# Reading a minibinder interface on a PTS EIIA domain

The target is a PTS EIIA type-2 domain-containing protein from unclassified Spirochaetota: MLLHFKLNSYTIKGRKIVLTAMFIEGAFTMDIVTLLRRGGVWYNIPGKTSADFISTLVATIKLSAGIDRDDLAQASARREASSSTAMGRALAFPHPGNPMAKSADDAIVALAYPRFPVDWKAPDGAPVKAVFMIVSASRPDHLATLSILAKLCGDDAFYAALLRQAPLEELVGIIGKATV

The starting design is a 69-residue minibinder: QEVTVPELVEKVREDIKRYGLPGIQVEIYDEKTDEYLGAVFLAATQTPEEQETIVRNELAAVDAAVAAQ

The two are predicted to dock like this:
């Protein structure tokens, strides 16, 4: 079960800021391995900028019939133009600004390894070497997916595997050991 | 409570540590209308300076989008 907790809220100059934590309790009906198997692992993807890379990736990846490819490309580009989805440490998490999977069964995570590190305007200035495109059915599902990926990318073995451009089967093995 | 971006990040980092979280979602709303305006995820692996940059950039993007309406 996915638990969503409001921790606290604050104000910054006329904006209400809500801090939210996600806890995964029991079996989440969709696990990160299932999402990665649906989205796939893609190699040698070209792109000079985050915008170019996202456009190419959306055109390349396998999508369920429930996700409109042109809408995904436009929404993801618009979201990225608003602010960078780079997390630092050569990782980026492009996604549409609103959920676009029609149900949890259509949700995906596509892992892409760029041909060359990509300028993503990362907070640490590092060019991106691994890209997780996230397409979720709801905002809670998106936050849960991102939380799980952030935890995995904090695991030394998983992070090192990403930097080696590891294939899905290796990553799945590491995920099984890392526990999320 | 009104805070600055560095103070917000301090609170985020305290909560991450206190609850052992991989990160915290920071959601941004219009104070008067409660309209959702944007969000970012601040990961435990990021430095305070990186987290501040992420928050500042999203607030600026939100402000620019609102001003363009």
């Amino acid at each position: 079960m996915l638990l969503h907790f409001k921790l606290n809220s604050y104000t910054i100059k006329g904006r209400k800021i809500v801090l939210t934590a996600m806890f995964i309790e029991g079996a989440f009906t969709m696990d990160i391995v299932t999402l990665l198997r649906r989205g796939g692992v893609w190699y040698n993807i070209p792109g000079k900028t985050s915008a170019d890379f996202i456009s190419t990736l959306v055109a390349t990846i396998k999508l369920s019939a429930g996700i409109d490819r042109d809408d995904l490309a436009q929404a993801s580009a618009r979201r990225e133009a608003s602010s960078s989805t780079a997390m630092g440490r050569a990782l980026a998490f492009p996604h549409p600004g609103n959920p676009m999977a029609k149900s949890a069964d259509d949700a995906i995570v596509a892992l892409a390894y760029p041909r060359f590190p990509v300028d993503w305007k990362a907070p640490d200035g590092a060019p991106v070497k691994a890209v997780f495109m996230i397409v979720s059915a709801s905002r809670p599902d998106h936050l849960a997916t991102l939380s799980i990926l952030a935890k995995l990318c904090g695991d030394d073995a998983f992070y090192a595997a990403l930097l080696r451009q590891a294939p899905l089967e290796e990553l799945v093995g590491i995920i099984g050991k890392a526990t999320v | 409570q009104e805070v600055t971006v560095p103070e917000l990040v301090e609170k985020v980092r305290e909560d991450i540590k206190r609850y052992g979280l991989p990160g915290i979602q920071v959601e941004i709303y219009d104070e008067k209308t409660d309209e959702y305006l944007g969000a970012v995820f601040l990961a435990a692996t990021q430095t305070p300076e990186e987290q501040e940059t992420i928050v500042r950039n999203e607030l600026a993007a939100v402000d620019a989008a609102v001003a363009a309406q």

The binder's first strand pairs with a target strand around K16 to T20. Its first helix covers target L7, Y10 and L19, while its second strand and second helix reach target M87, P123 and the helix bearing L146. Every structure and binding outcome here comes from computation, with no experimental measurement behind it. Swaps always name binder residues.

## The strand edge and the helices

We begin with Y29Q, E58Y and D63W. Y29 pairs with the backbone of target K16 and rests against K16 and V18, E58 hydrogen-bonds to target S83, and D63 forms a salt bridge with target R15.

This sequence is predicted to bind more loosely than the start. It has no reliable pose, so we can only suspect that losing an aromatic contact and two polar partners is too costly.

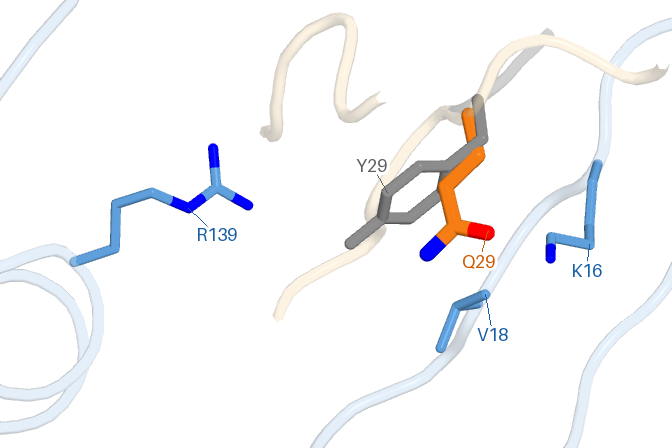
Y29Q, laid onto the earlier pose near target K16, V18 and R139, with the old side chain gray, the new one orange and target residues blue. In every panel, a dashed line is a polar contact in that particular model; a bond that most other predictions lack is treated as absent in the text.

Next come L8F, Y36E and E50K. L8 nestles among target Y10, I12 and I17, Y36 lies against target R139, and E50 touches target P123 and the like-charged D124.

Benchmarked against the running best, still the start, this variant ranks lower for predicted binding. Again the model cannot place it with confidence. Phenylalanine may crowd the leucine's niche, but no swap can be singled out.

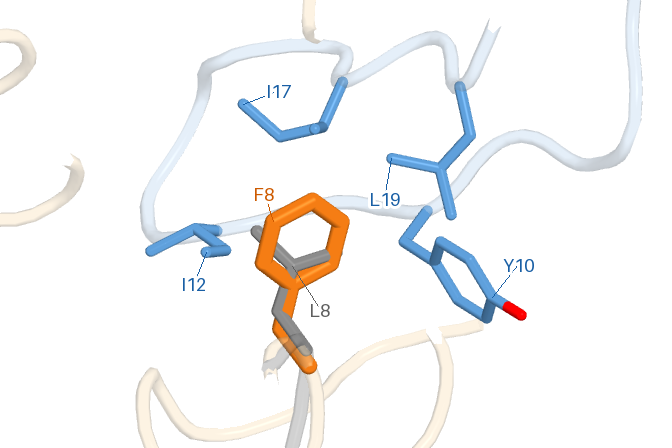
L8F, laid onto the earlier pose beside target Y10, I12, I17 and L19.

Now take V12N with E50Q. V12 contacts target L19, and E50 holds its negative charge near target D124.

Predicted affinity improves greatly, and both swaps enter the running best. Q50 still touches target P123 and D124, while N12 only grazes target L19. Binder P22 gains contact with target A150, and binder E27 a hydrogen bond to target T20. Relief of charge repulsion is a plausible cause, though neither swap is tested alone. E50K also removed the acid, but its companions may have masked any benefit.

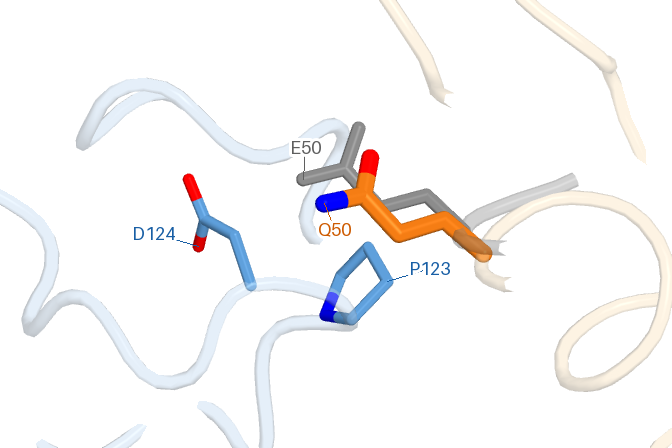
E50Q beside target P123 and D124.

## The loops

Consider Q1L, P22S and E31N. Q1 and E31 make backbone hydrogen bonds to target T11 and G14, respectively, and P22 sits against target S147, A150 and K151.

The resulting sequence is expected to bind far more loosely, and no dependable pose emerges. Proline both stiffens a loop and offers a nonpolar ring, so its loss is one suspect among the swaps.

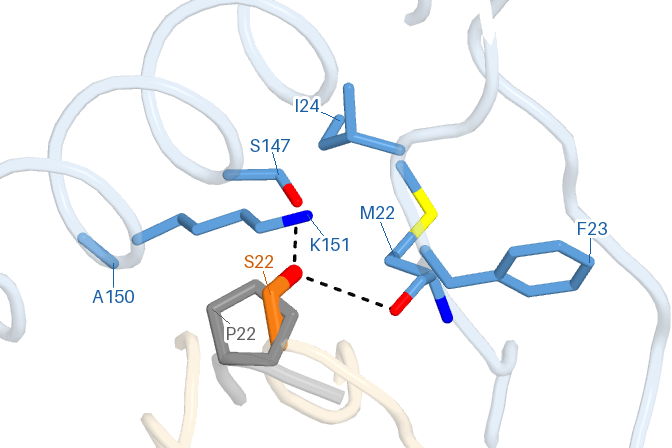
P22S with target M22, F23, I24, S147, A150 and K151.

The next variant carries Q1S, T45W and T53I. Q1 bonds to the backbone of target T11, T45 touches target R89, and T53 has no lasting contact.

It ranks above the running best for predicted binding, so all three swaps carry forward. S1 keeps the backbone bond, and I53 reaches target P123. W45 spreads across target M87, R89, L91, C153 and G154 and hydrogen-bonds to the backbone of A150, although binder A43 loses target M87. Tryptophan's broad ring and NH donor suit such a site. The added burial probably helps, but we cannot divide the credit.

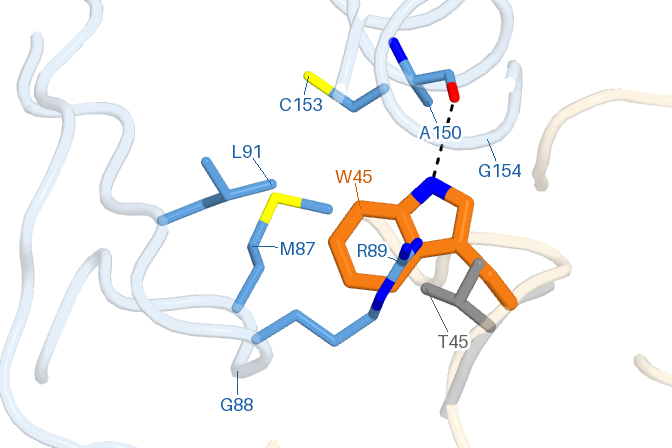
T45W among target M87, G88, R89, L91, A150, C153 and G154.

## The binder's sheet

We turn to Q25D and A39S. Q25 pairs with the backbone of target T20 and touches target L143, while A39 only brushes target R79.

Predicted affinity is roughly retained, and the running best stays. D25 keeps both contacts and leans on target T20, and S39 remains peripheral. Backbone pairing can survive a change of side chain, which may explain the tolerance.

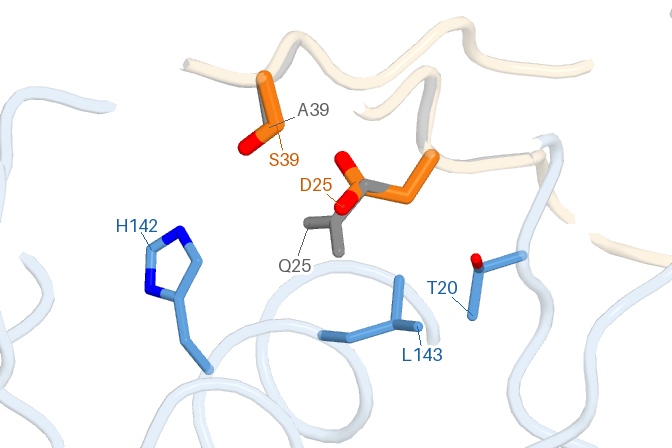
Q25D and A39S, with target T20, H142 and L143.

In the variant with D30T and Y36F, D30 starts out salt-bridged to target R15, and Y36 lies along target R139.

Modelled binding is about as tight as before, so neither swap is kept. F36 preserves the arginine contact, suggesting that the hydroxyl is dispensable. T30 gives up the salt bridge and merely skims target K16. Binder Y29 loses side-chain contact with that lysine, and binder E31 its bond to target G14, at little apparent cost.

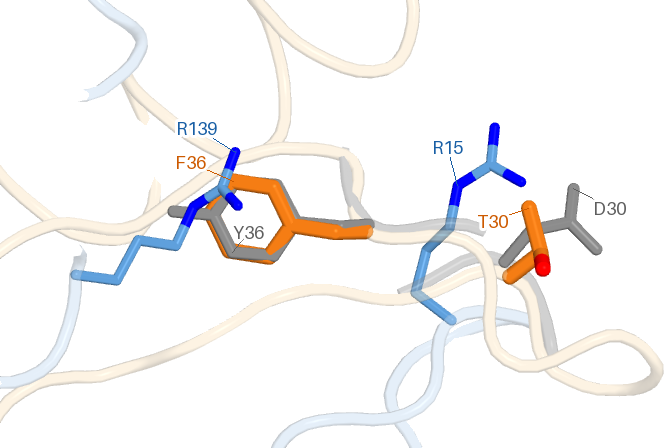
Y36F and D30T, with target R15 and R139.

Next are Y36W and F41V. Y36 contacts target R139, and F41 lies among target M87, L143, L146, S147 and A150.

Against the running best, this variant ranks lower for predicted binding. W36 still meets target R139, but V41 reaches only target L146, and binder P22 loses target S147 and A150. Valine probably underfills this largely nonpolar patch, and new contacts elsewhere, including binder E27 and A39 with target L143, do not appear to compensate.

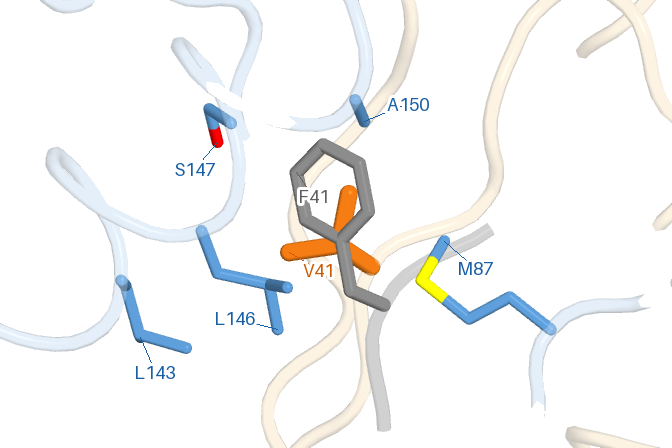
F41V beside target M87, L143, L146, S147 and A150.

## The rim of the interface

Now combine S1Y, E2S and Q46F. The original residues hydrogen-bond to the target backbone at T11, K13 and M87, respectively.

Predicted affinity falls below that of the running best. Y1 keeps its bond and adds target Y10, S2 hardly reaches target T11, and F46 lies against target M87 and P123 without its hydrogen bond. Binder W45 shifts its bond from target A150 to M87, and binder I53 loses target P123. The phenyl ring may displace I53, though the contacts do not settle the cause.

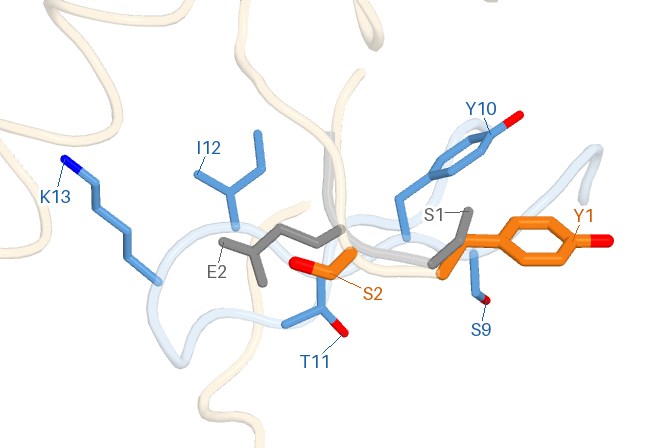
S1Y and E2S along target S9, Y10, T11, I12 and K13.

Take Q25E, Y29H and Q50I. Q25 and Y29 pair with the target strand, their side chains touching target L143 and target K16 and V18, respectively. Q50 meets target P123 and D124.

This sequence is predicted to bind about as tightly as the running best, which stands. Strand pairing holds, H29 retains target V18, and I50 keeps both neighbours, though binder E27 loses its bond to target T20. Isoleucine, like glutamine, is uncharged, consistent with the idea that avoiding repulsion matters at position 50.

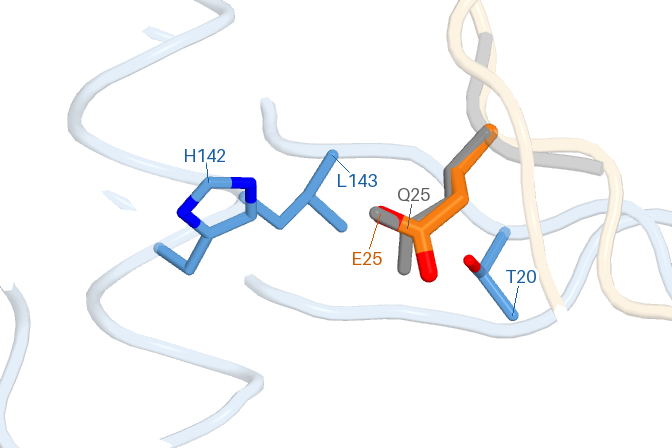
Q25E near target T20, H142 and L143.

Another variant brings E2I, D15Y and L37Q. E2 bonds to the backbone of target K13, D15 touches target L7, and L37 rests on target R15.

It ranks about level for predicted binding and is not adopted. I2 contacts target T11, while Y15 covers target L7, N8 and L19 and hydrogen-bonds to N8. Q37 largely withdraws from target R15, and binder D30 loses its salt bridge there. Gains and losses may cancel, or these contacts may matter little.

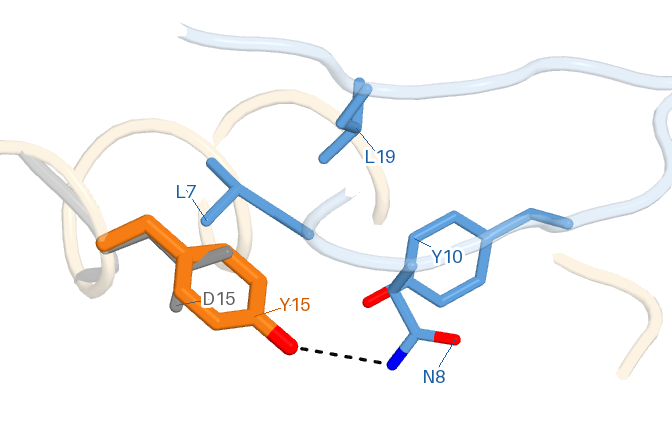
D15Y beside target L7, N8, Y10 and L19.

## Side chains around the binder's core

Consider A39L, I53A and L59I. A39 is at the fringe of target R79, I53 touches target P123, and L59 touches target I12.

Computed affinity diminishes relative to the running best. L39 remains marginal and I59 keeps its partner, but A53 has no stable target contact. Binder E2 also loses its bond to target K13, and binder E27 its side-chain contacts with target V18 and T20 weaken, including the hydrogen bond. Losing nonpolar cover over the proline is a likely contributor, though the other swaps could disturb the binder's own packing.

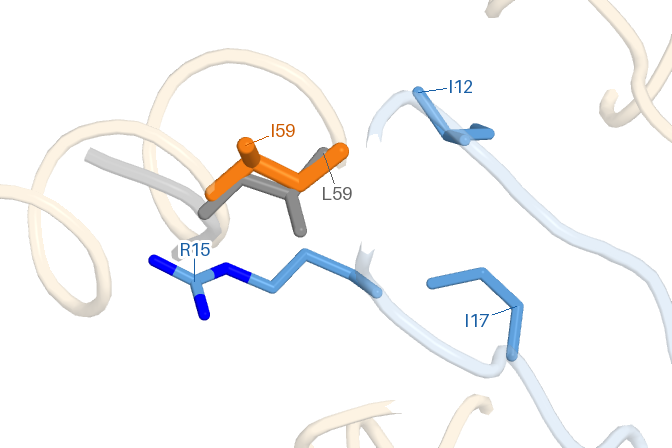
L59I near target I12, R15 and I17.

I24A and A61G both shorten side chains. I24 contacts target L7 and L19, and A61 contacts target S82.

Binding is predicted to stay about as tight, leaving the running best in place. Both new residues make only glancing contact. Meanwhile binder N12 settles against target L19, and binder E58 gains a salt bridge to target R79 and a hydrogen bond to S82, perhaps offsetting the losses.

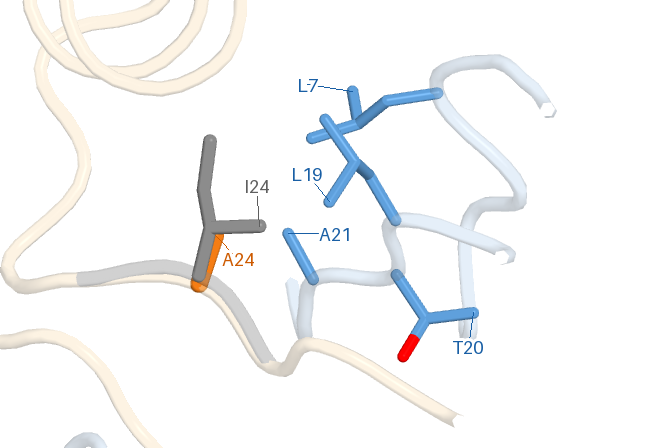
I24A with target L7, L19, T20 and A21.

## Contacts flanking the paired strands

We next examine D15N and Q46L. D15 touches target L7, and Q46 bonds to the backbone of target M87.

The variant ranks roughly equal to the running best for predicted binding and is set aside. N15 adds a hydrogen bond to target N8, and L46 trades its bond for nonpolar contact with target M87. Binder W45 again switches its bond from target A150 to M87, so neither that switch nor the loss of Q46's bond seems sufficient to explain the drop seen with Q46F and its companions.

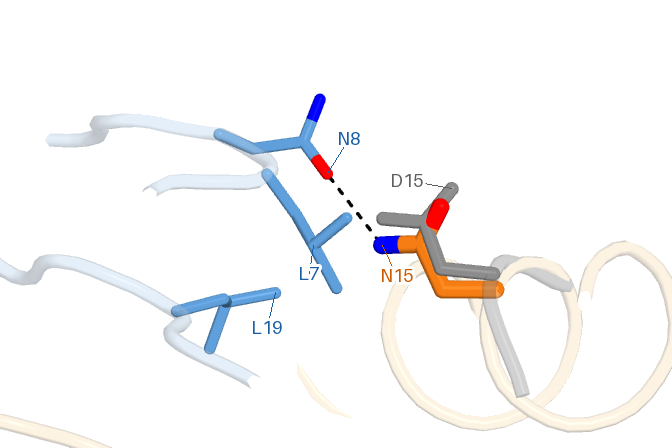
D15N beside target L7, N8 and L19.

Now take Q25E, I28F and I53V. Q25 meets target T20 and L143, I28 touches target R15 and I17, and I53 touches target P123.

Predicted affinity is largely retained, and the running best is unchanged. E25 preserves strand pairing, F28 keeps target I17 but loses R15, and V53 still reaches target P123. Valine appears large enough where alanine was not.

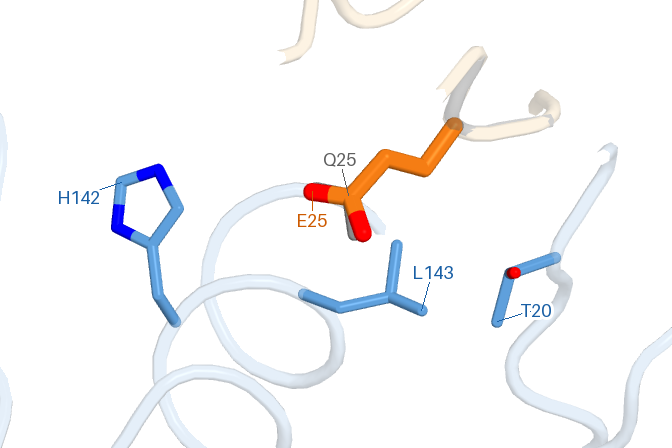
Q25E with target T20, H142 and L143.

## What the target favors

The overall best design carries Q1S, V12N, T45W, E50Q and T53I. It has a confidently modelled interface and far better predicted binding than the start: SEVTVPELVEKNREDIKRYGLPGIQVEIYDEKTDEYLGAVFLAAWQTPEQQEIIVRNELAAVDAAVAAQ

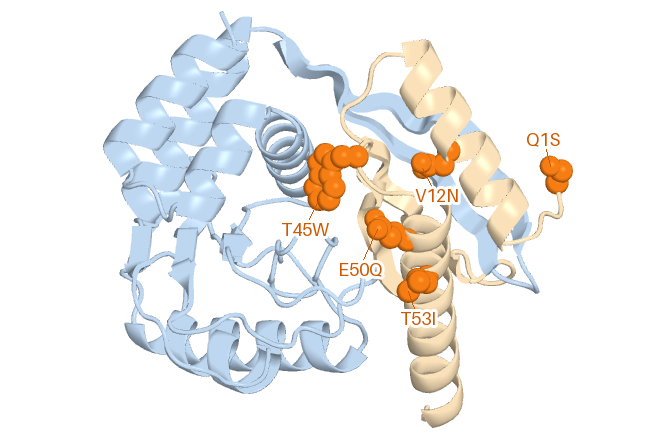
The final complex, with the target pale blue, the binder pale orange and side chains that differ from the start as orange spheres.

Although the swaps always came in groups, the predictions favor a consistent arrangement. Binder positions 25, 27 and 29 pair with the target strand, with glutamine or an acid tolerated at 25. Large aromatics at 41 and 45 cover the surface around target M87, L146 and A150. Position 53 suits a branched nonpolar side chain against target P123, and position 50 an uncharged one beside target D124.

The predictions argue against an acid at 50 and against shrinking 41 or 53 until they lose contact. Binder L8, P22 and D63 are prudent to keep, since variants replacing them lost a reliable pose. Binder positions 15, 24, 30 and 61 look more forgiving, and extra contacts at 15 bring no clear predicted gain.